# Editing an antibody Fv against a DUF3870 domain-containing protein

The target was a DUF3870 domain-containing protein from a Bacillota bacterium.

Target sequence: MPVGGRRVKTYYIVGDAQVASNNPIQQQYGAFFVGLEVNVHGHIIEASCNAILPLTRDFVRRLLVGRNINDIEEICADVDRYYHGSSQRTIIVALKDAHKKYSSKIASQREN

Starting heavy (HC) and light (LC) variable domains, each numbered sequentially: VH: EVQLVESGGGLVQPGGSLRLSCATSGYGFDLYPLHWMRQAPGKGLEWVAGIRPAFDETSYADSVKGRFTISVDKSKNTLYLQMNSLRAEDTAVYYCARLVLTEDSGELIYVIVWGQGTLVTVSS VL: DIQMTQSPSSLSASVGDRVTITCRASQDIKKKLNWYQQKPGKAPKLLIYYADNLLSGVPSRFSGSGSGTDYTLTISSLQPEDFATYYCQQEKGIRLTFGAGTKVEIK

Predicted complex (target, then binder):
Amino acid sequence: MPVGGRRVKTYYIVGDAQVASNNPIQQQYGAFFVGLEVNVHGHIIEASCNAILPLTRDFVRRLLVGRNINDIEEICADVDRYYHGSSQRTIIVALKDAHKKYSSKIASQREN
Amino acid sequence: EVQLVESGGGLVQPGGSLRLSCATSGYGFDLYPLHWMRQAPGKGLEWVAGIRPAFDETSYADSVKGRFTISVDKSKNTLYLQMNSLRAEDTAVYYCARLVLTEDSGELIYVIVWGQGTLVTVSS
Amino acid sequence: DIQMTQSPSSLSASVGDRVTITCRASQDIKKKLNWYQQKPGKAPKLLIYYADNLLSGVPSRFSGSGSGTDYTLTISSLQPEDFATYYCQQEKGIRLTFGAGTKVEIK
Repeated sequence: MPVGGRRVKTYYIVGDAQVASNNPIQQQYGAFFVGLEVNVHGHIIEASCNAILPLTRDFVRRLLVGRNINDIEEICADVDRYYHGSSQRTIIVALKDAHKKYSSKIASQREN
Repeated sequence: EVQLVESGGGLVQPGGSLRLSCATSGYGFDLYPLHWMRQAPGKGLEWVAGIRPAFDETSYADSVKGRFTISVDKSKNTLYLQMNSLRAEDTAVYYCARLVLTEDSGELIYVIVWGQGTLVTVSS
Repeated sequence: DIQMTQSPSSLSASVGDRVTITCRASQDIKKKLNWYQQKPGKAPKLLIYYADNLLSGVPSRFSGSGSGTDYTLTISSLQPEDFATYYCQQEKGIRLTFGAGTKVEIK
């Protein structure tokens, strides 16, 4: 049962990273970003990124969905292990930025 | 509604082998972690093995490493546990379990859903 | 592996009593802790997820608390159907671990 189309409490965050000037993503979009739909606990419900190839976007999605952004070190280790494209380190930077945004903007709200 | 049905339990001699199956349904079988748990008679719950199906990333409890193999058949939505070199201390009810995305009180969450269990008895 | 130290191993209580069960993790599990109730011959039943969130349909007398390494399950007024064994279970990563369990018995 897909979760889209229901009114449930989730949040959208975007992690950004500067890409190298010779990277096709930089030439098309100016920056790399990963979009995450998360709940208040940091569970990743859906994920996407601005990689050029649909296969790459799906691979990144499958690597992230079902995980918790608070496990950022484990997630980044898996990117390092399984993603062998030129954007590997850029993806890692973007994910760490998303974790920072989750921590500062969303995680504090569940305390109240 | 996600359901998990274990099968393949039974009586086996020490040193023998047995393969457990877990038929399941529902969205996300190929994305979310799947697990085998067990409970020896009169004892507590013990995690046995887990797998992330997308990358066949497996992990095992030390007590079963090298003897048990967790695997999936994505085309059949079926989780397996191959148990080799069985010992008396492996006697237990074995449960399959999976992470399931669900709605609870207006929030999307992941919870672990358990099957009903299948008994494995290792005895001469 | 993350060790889960659950206490007490058993307790006797009367209907109406307040019951407290604790779990300590060997490292910070960031509230990725579940509480289960298990009755003989049955699969474990989830009560509390993410340390302090009561699953819909679970009676409000159950509550969870804690963060970091220390977690608590509380039953505010014990009922006859609450006599069971309770387990904590950490979910930090794919390698799950359980506390040894707490058997709650009628006094």

Every structure and effect described here was predicted by computation, and none was measured.

## HC I109→M

Predicted engagement of the target waned with HC I109→M. In CDR-H3, isoleucine had grazed target N39 and H43, whereas methionine reached only N39. HC Y110 also lost contact with target I44, and HC E57 lost its salt bridge to target R81. The branched isoleucine may have steadied its neighbours better. The starting design remained the reference, the best design so far.

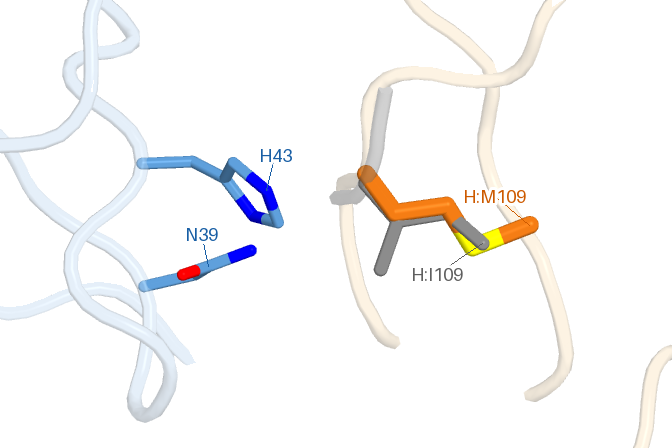
HC I109→M beside target N39 and H43, with the old side chain gray, the new one orange and target residues blue. Here and below, any dashes link polar atoms that lie close in one sampled model; the text counts only contacts that most of the models share.

## HC E57→A

HC E57→A helped predicted binding and became the reference. This CDR-H2 glutamate had formed a salt bridge with target R81, but it also sat near the like-charged target D78. Alanine rested against target Y82 instead. HC R52 gained a salt bridge to target E74, and the backbones of LC G93 and I94 gained hydrogen bonds to target D71 and E74. Removing a negative charge probably let the binder settle against this acidic patch.

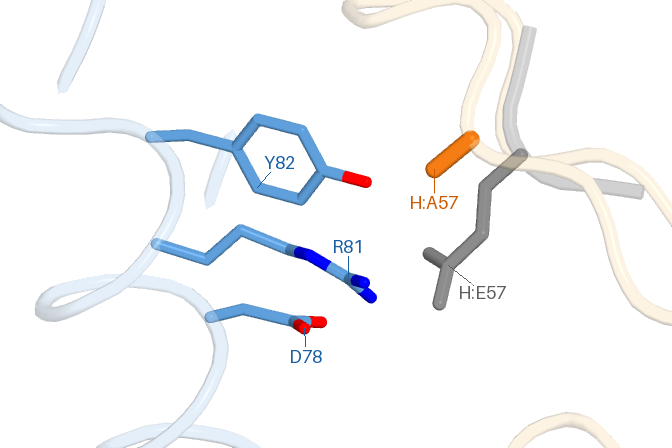
HC E57→A with target D78, R81 and Y82.

## HC Y110→N

HC Y110→N was a predicted regression from the reference and was dropped. The CDR-H3 tyrosine had lain across target H43, I44, I45 and G66, hydrogen bonding to the backbones of I44 and G66. Asparagine made only a backbone hydrogen bond to H43. It was presumably too short to span both the strand and the loop.

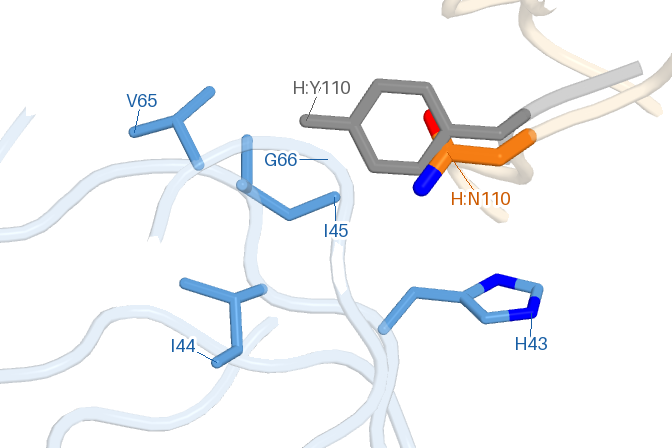
HC Y110→N with target H43, I44, I45, V65 and G66.

## LC I94→M

With LC I94→M, predicted binding stayed about level. The backbone hydrogen bond from this CDR-L3 position to target E74 disappeared, as did contact between LC K32 and target N68. Neither seemed essential here, and the reference was unchanged.

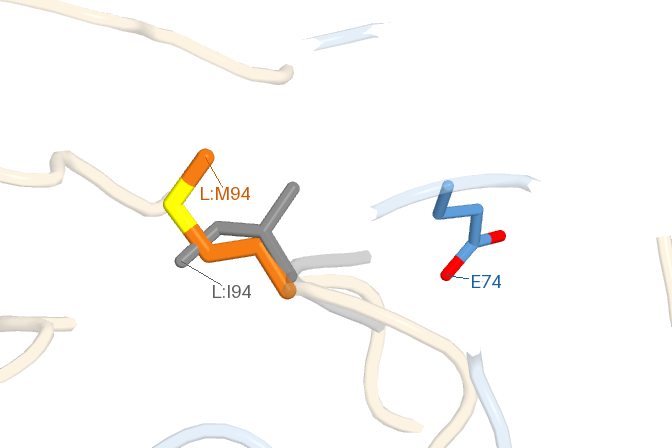
LC I94→M near target E74.

## HC P33→V and LC Y50→N

Modelled engagement intensified with HC P33→V and LC Y50→N together, and both were carried forward. Position 33 in CDR-H1 made no lasting target contact as either residue. In CDR-L2, tyrosine had touched target H41 and R110 and hydrogen bonded to the H41 backbone. Asparagine stayed against H41 and made a backbone hydrogen bond with R110.

At target H43, HC I109 gained close contact and HC Y110 gained a backbone hydrogen bond. CDR-H3 may have seated better, but neither edit could be credited alone.

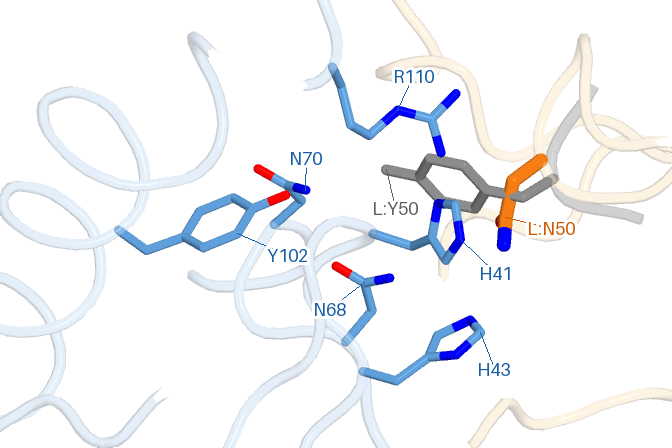
LC Y50→N with target H41, H43, N68, N70 and R110.

## HC Y110→N on the updated reference

In this background, HC Y110→N hurt predicted binding badly and was discarded. Asparagine held on to target H43 but gave up every tyrosine contact with target I44, I45 and G66. HC I109 also slipped off H43. Both mutants at this position suggested that the ring's breadth and the hydroxyl's reach mattered.

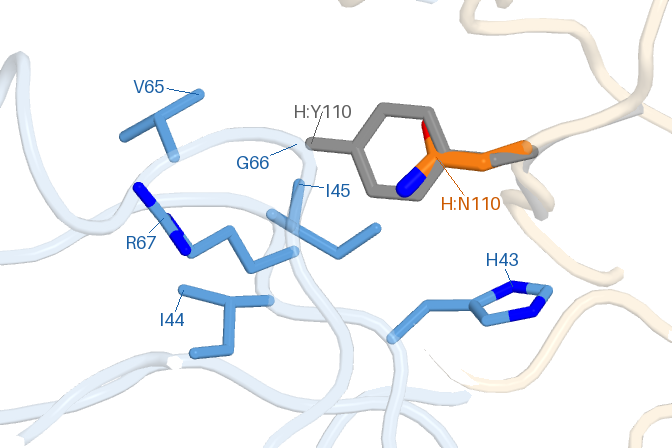
HC Y110→N with target H43, I44, I45, G66 and R67.

## LC N53→Y

LC N53→Y fell below the reference in predicted binding and was not kept. The CDR-L2 asparagine had only brushed target H41 and R110. Tyrosine leaned against H41, and LC N50 gained a hydrogen bond to the same histidine. These added contacts did not explain the decline.

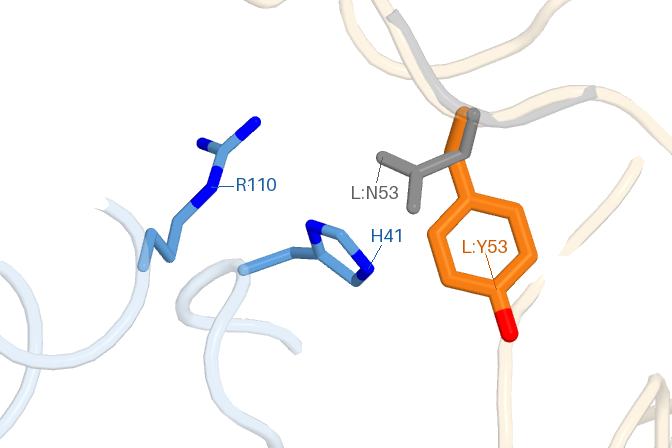
LC N53→Y with target H41 and R110.

## LC G93→N

Predicted binding went down sharply with LC G93→N, so glycine stayed. Its backbone had hydrogen bonded to target D71, whereas asparagine merely skimmed target E74. The backbone hydrogen bonds from LC I94 to target E74 and from HC Y110 to target H43 vanished too. Glycine allows close approaches and unusual backbone angles, either of which CDR-L3 may have needed.

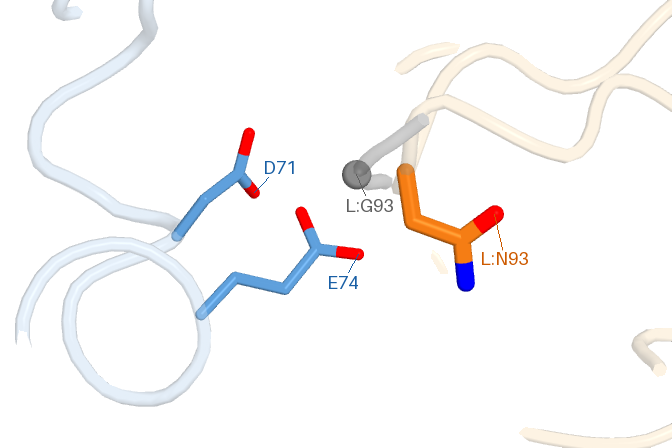
LC G93→N with target D71 and E74.

## HC F55→L and LC I94→R

Computed engagement weakened with HC F55→L and LC I94→R, and the pair was set aside. The CDR-H2 phenylalanine had nestled among target F59, R62, L63 and Y82; leucine exchanged R62 for D78. Arginine formed salt bridges with target E74 and D78 in place of a backbone hydrogen bond.

However, HC R52 lost its own bridge to target E74, and LC G93 lost its bond to target D71. The two arginines may have competed for one glutamate, though the effects of the two edits could not be separated.

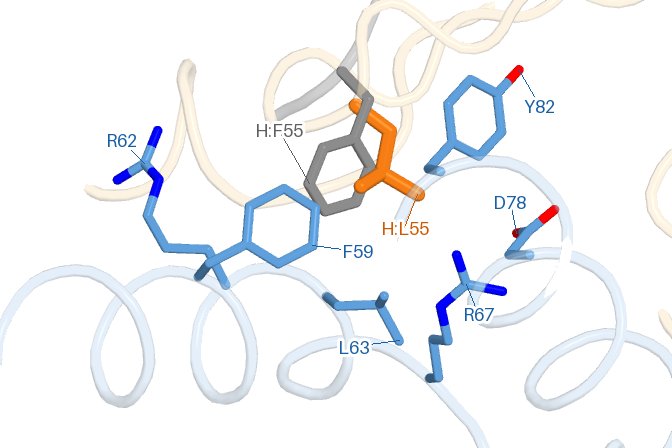
HC F55→L with target F59, R62, L63, D78 and Y82.

## HC L31→Q

HC L31→Q greatly harmed predicted binding and was rejected. The CDR-H1 leucine had lain against target R62, while glutamine only just reached target R61. Contacts from HC A54 to target R62, HC L99 to target G66 and HC Y110 to target I44 were also lost. Arginine has a hydrocarbon stem beneath its charged tip, and leucine probably suited that surface better than a polar amide did.

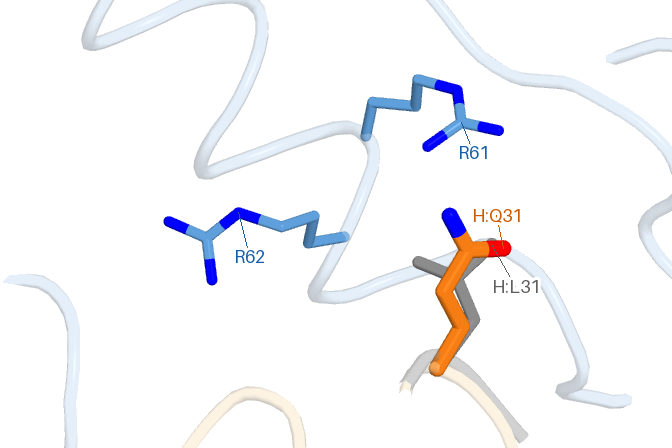
HC L31→Q with target R61 and R62.

## HC A57→M and HC I109→N

Together, HC A57→M and HC I109→N made little predicted difference, and the reference stood. Methionine extended alanine's contact with target Y82 to L63 and D78. Asparagine traded contact with target H43 for a hydrogen bond to target N39. Meanwhile, HC F55 left target Y82, HC L99 left target G66, and HC Y110 lost its backbone bond to target H43. Gains and losses may have cancelled.

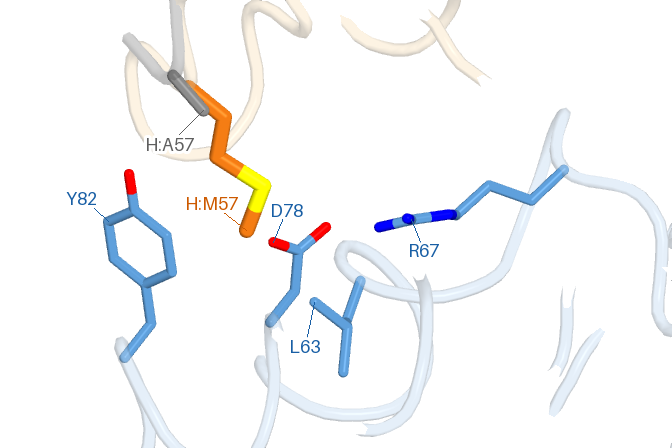
HC A57→M with target L63, R67, D78 and Y82.

## LC I94→N

Predicted binding declined with LC I94→N, so isoleucine was retained. The backbone hydrogen bond to target E74 survived, but the salt bridge from HC R52 to E74 did not. That bridge had also broken in the arginine-containing mutant, yet had survived with methionine. A nonpolar residue at LC 94 may therefore have helped preserve it.

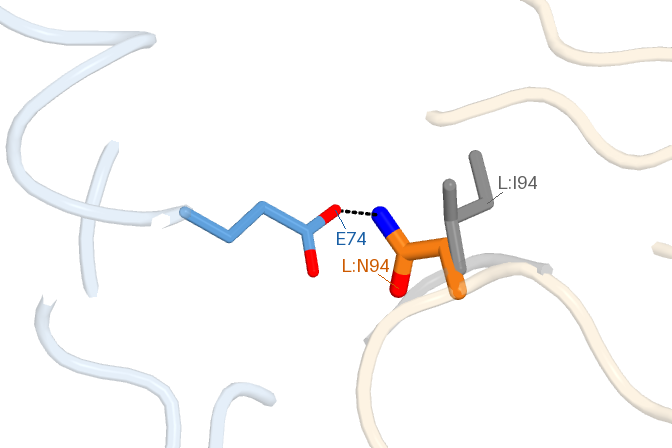
LC I94→N beside target E74.

## HC E103→Y

Modelled engagement was essentially unchanged by HC E103→Y, which was not adopted. The CDR-H3 glutamate had touched target R6 and formed a salt bridge with it. Tyrosine lay against target R6 and V8, so extra surface contact perhaps compensated for the lost charge pair.

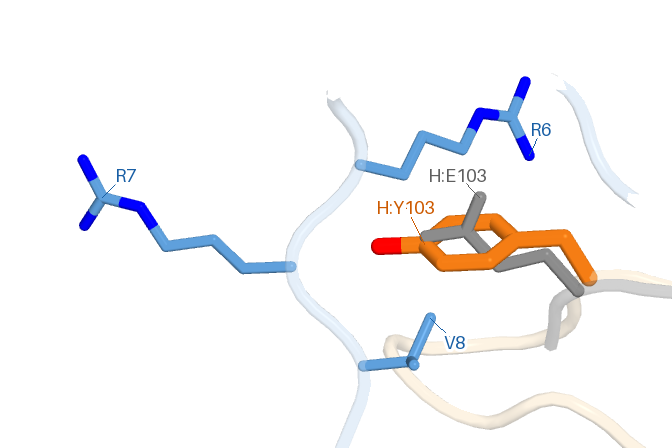
HC E103→Y with target R6, R7 and V8.

## LC K30→S

LC K30→S did not appreciably change predicted binding, and the reference was kept. The CDR-L1 lysine had rested on target N70, while serine found no stable partner. That contact apparently contributed little.

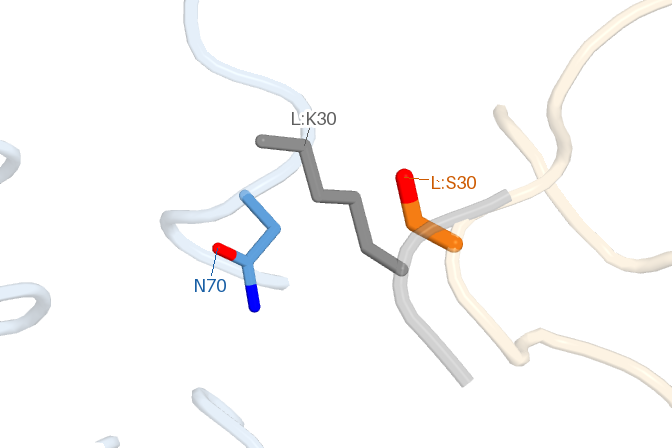
LC K30→S near target N70.

## LC K32→S

LC K32→S was a predicted improvement and became the reference. This CDR-L1 lysine had contacted target N68 and formed a salt bridge with target D71; serine only grazed N68. LC K92 then took over the bridge to D71 and added a hydrogen bond to the target N70 backbone, although HC I109 lost contact with target H43. Shortening one lysine plausibly made room for a better-placed one.

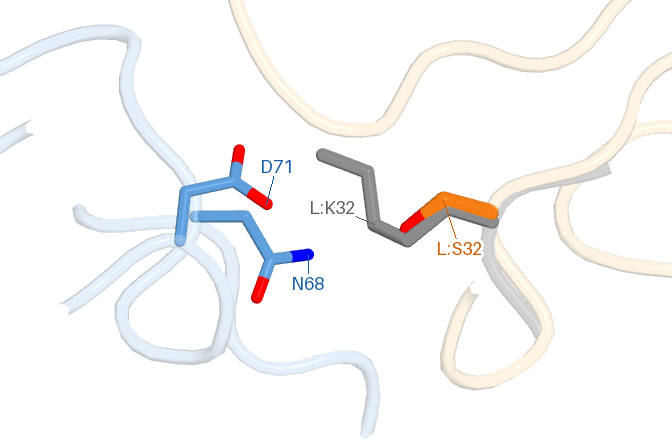
LC K32→S with target N68 and D71.

## HC F55→Y

Predicted binding held roughly steady with HC F55→Y. Tyrosine preserved the ring's contacts with target L63 and Y82, touched target D78, and added hydrogen bonds to target R67 and D78. Those bonds may only have repaid the cost of taking the hydroxyl out of water. Phenylalanine was retained.

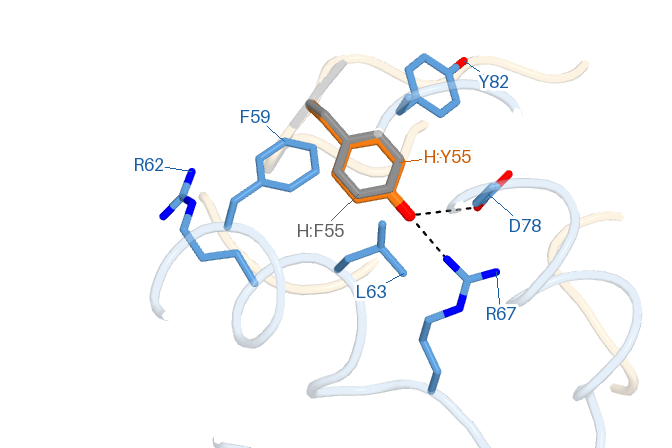
HC F55→Y with target L63, R67, D78 and Y82.

## The best design

The best design carried HC P33→V, HC E57→A, LC K32→S and LC Y50→N. Its predicted binding was far better than that of the start, and its interface was modelled with confidence.

Final sequence: VH: EVQLVESGGGLVQPGGSLRLSCATSGYGFDLYVLHWMRQAPGKGLEWVAGIRPAFDATSYADSVKGRFTISVDKSKNTLYLQMNSLRAEDTAVYYCARLVLTEDSGELIYVIVWGQGTLVTVSS VL: DIQMTQSPSSLSASVGDRVTITCRASQDIKKSLNWYQQKPGKAPKLLIYNADNLLSGVPSRFSGSGSGTDYTLTISSLQPEDFATYYCQQEKGIRLTFGAGTKVEIK

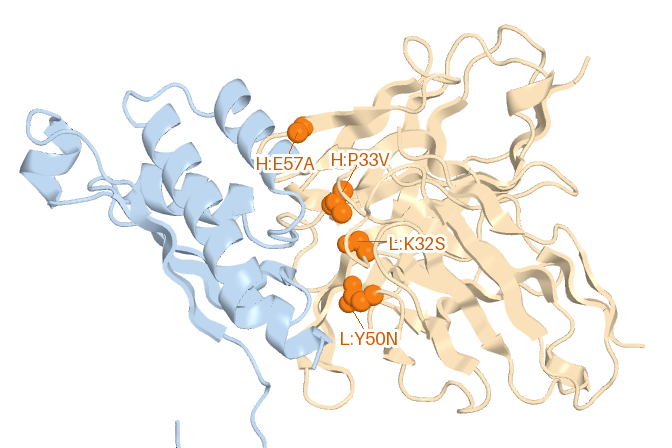
The whole final complex, with the target pale blue, the binder pale orange and side chains that differ from the start as orange spheres.

## What the target wants from a binder

The predictions favored tyrosine at HC 110, spanning target H43 to I45 and G66, and leucine at HC 31, against target R62 and V65. Small or polar substitutes were costly. An aromatic ring of either kind tested served at HC 55, beside target L63 and Y82. CDR-H3 also held the target through HC G106 at K9 and HC L108 at V8, N39 and I45, though neither was varied.

Around target D71, E73, E74 and D78, the predictions favored an uncharged residue at HC 57, glycine at LC 93 and a nonpolar residue at LC 94. Positive charge appeared best supplied by HC R52 and LC K92, with a small serine at LC 32. Near target H41, asparagine at LC 50 was favored in combination with valine at HC 33, while LC 30 and HC 103 tolerated the changes tried.

The predictions argued against glutamate near target D78, tyrosine at LC 53, methionine at HC 109 and asparagine at LC 93 or 94. Above all, they discouraged buying a new contact at the price of those that neighbouring residues already made.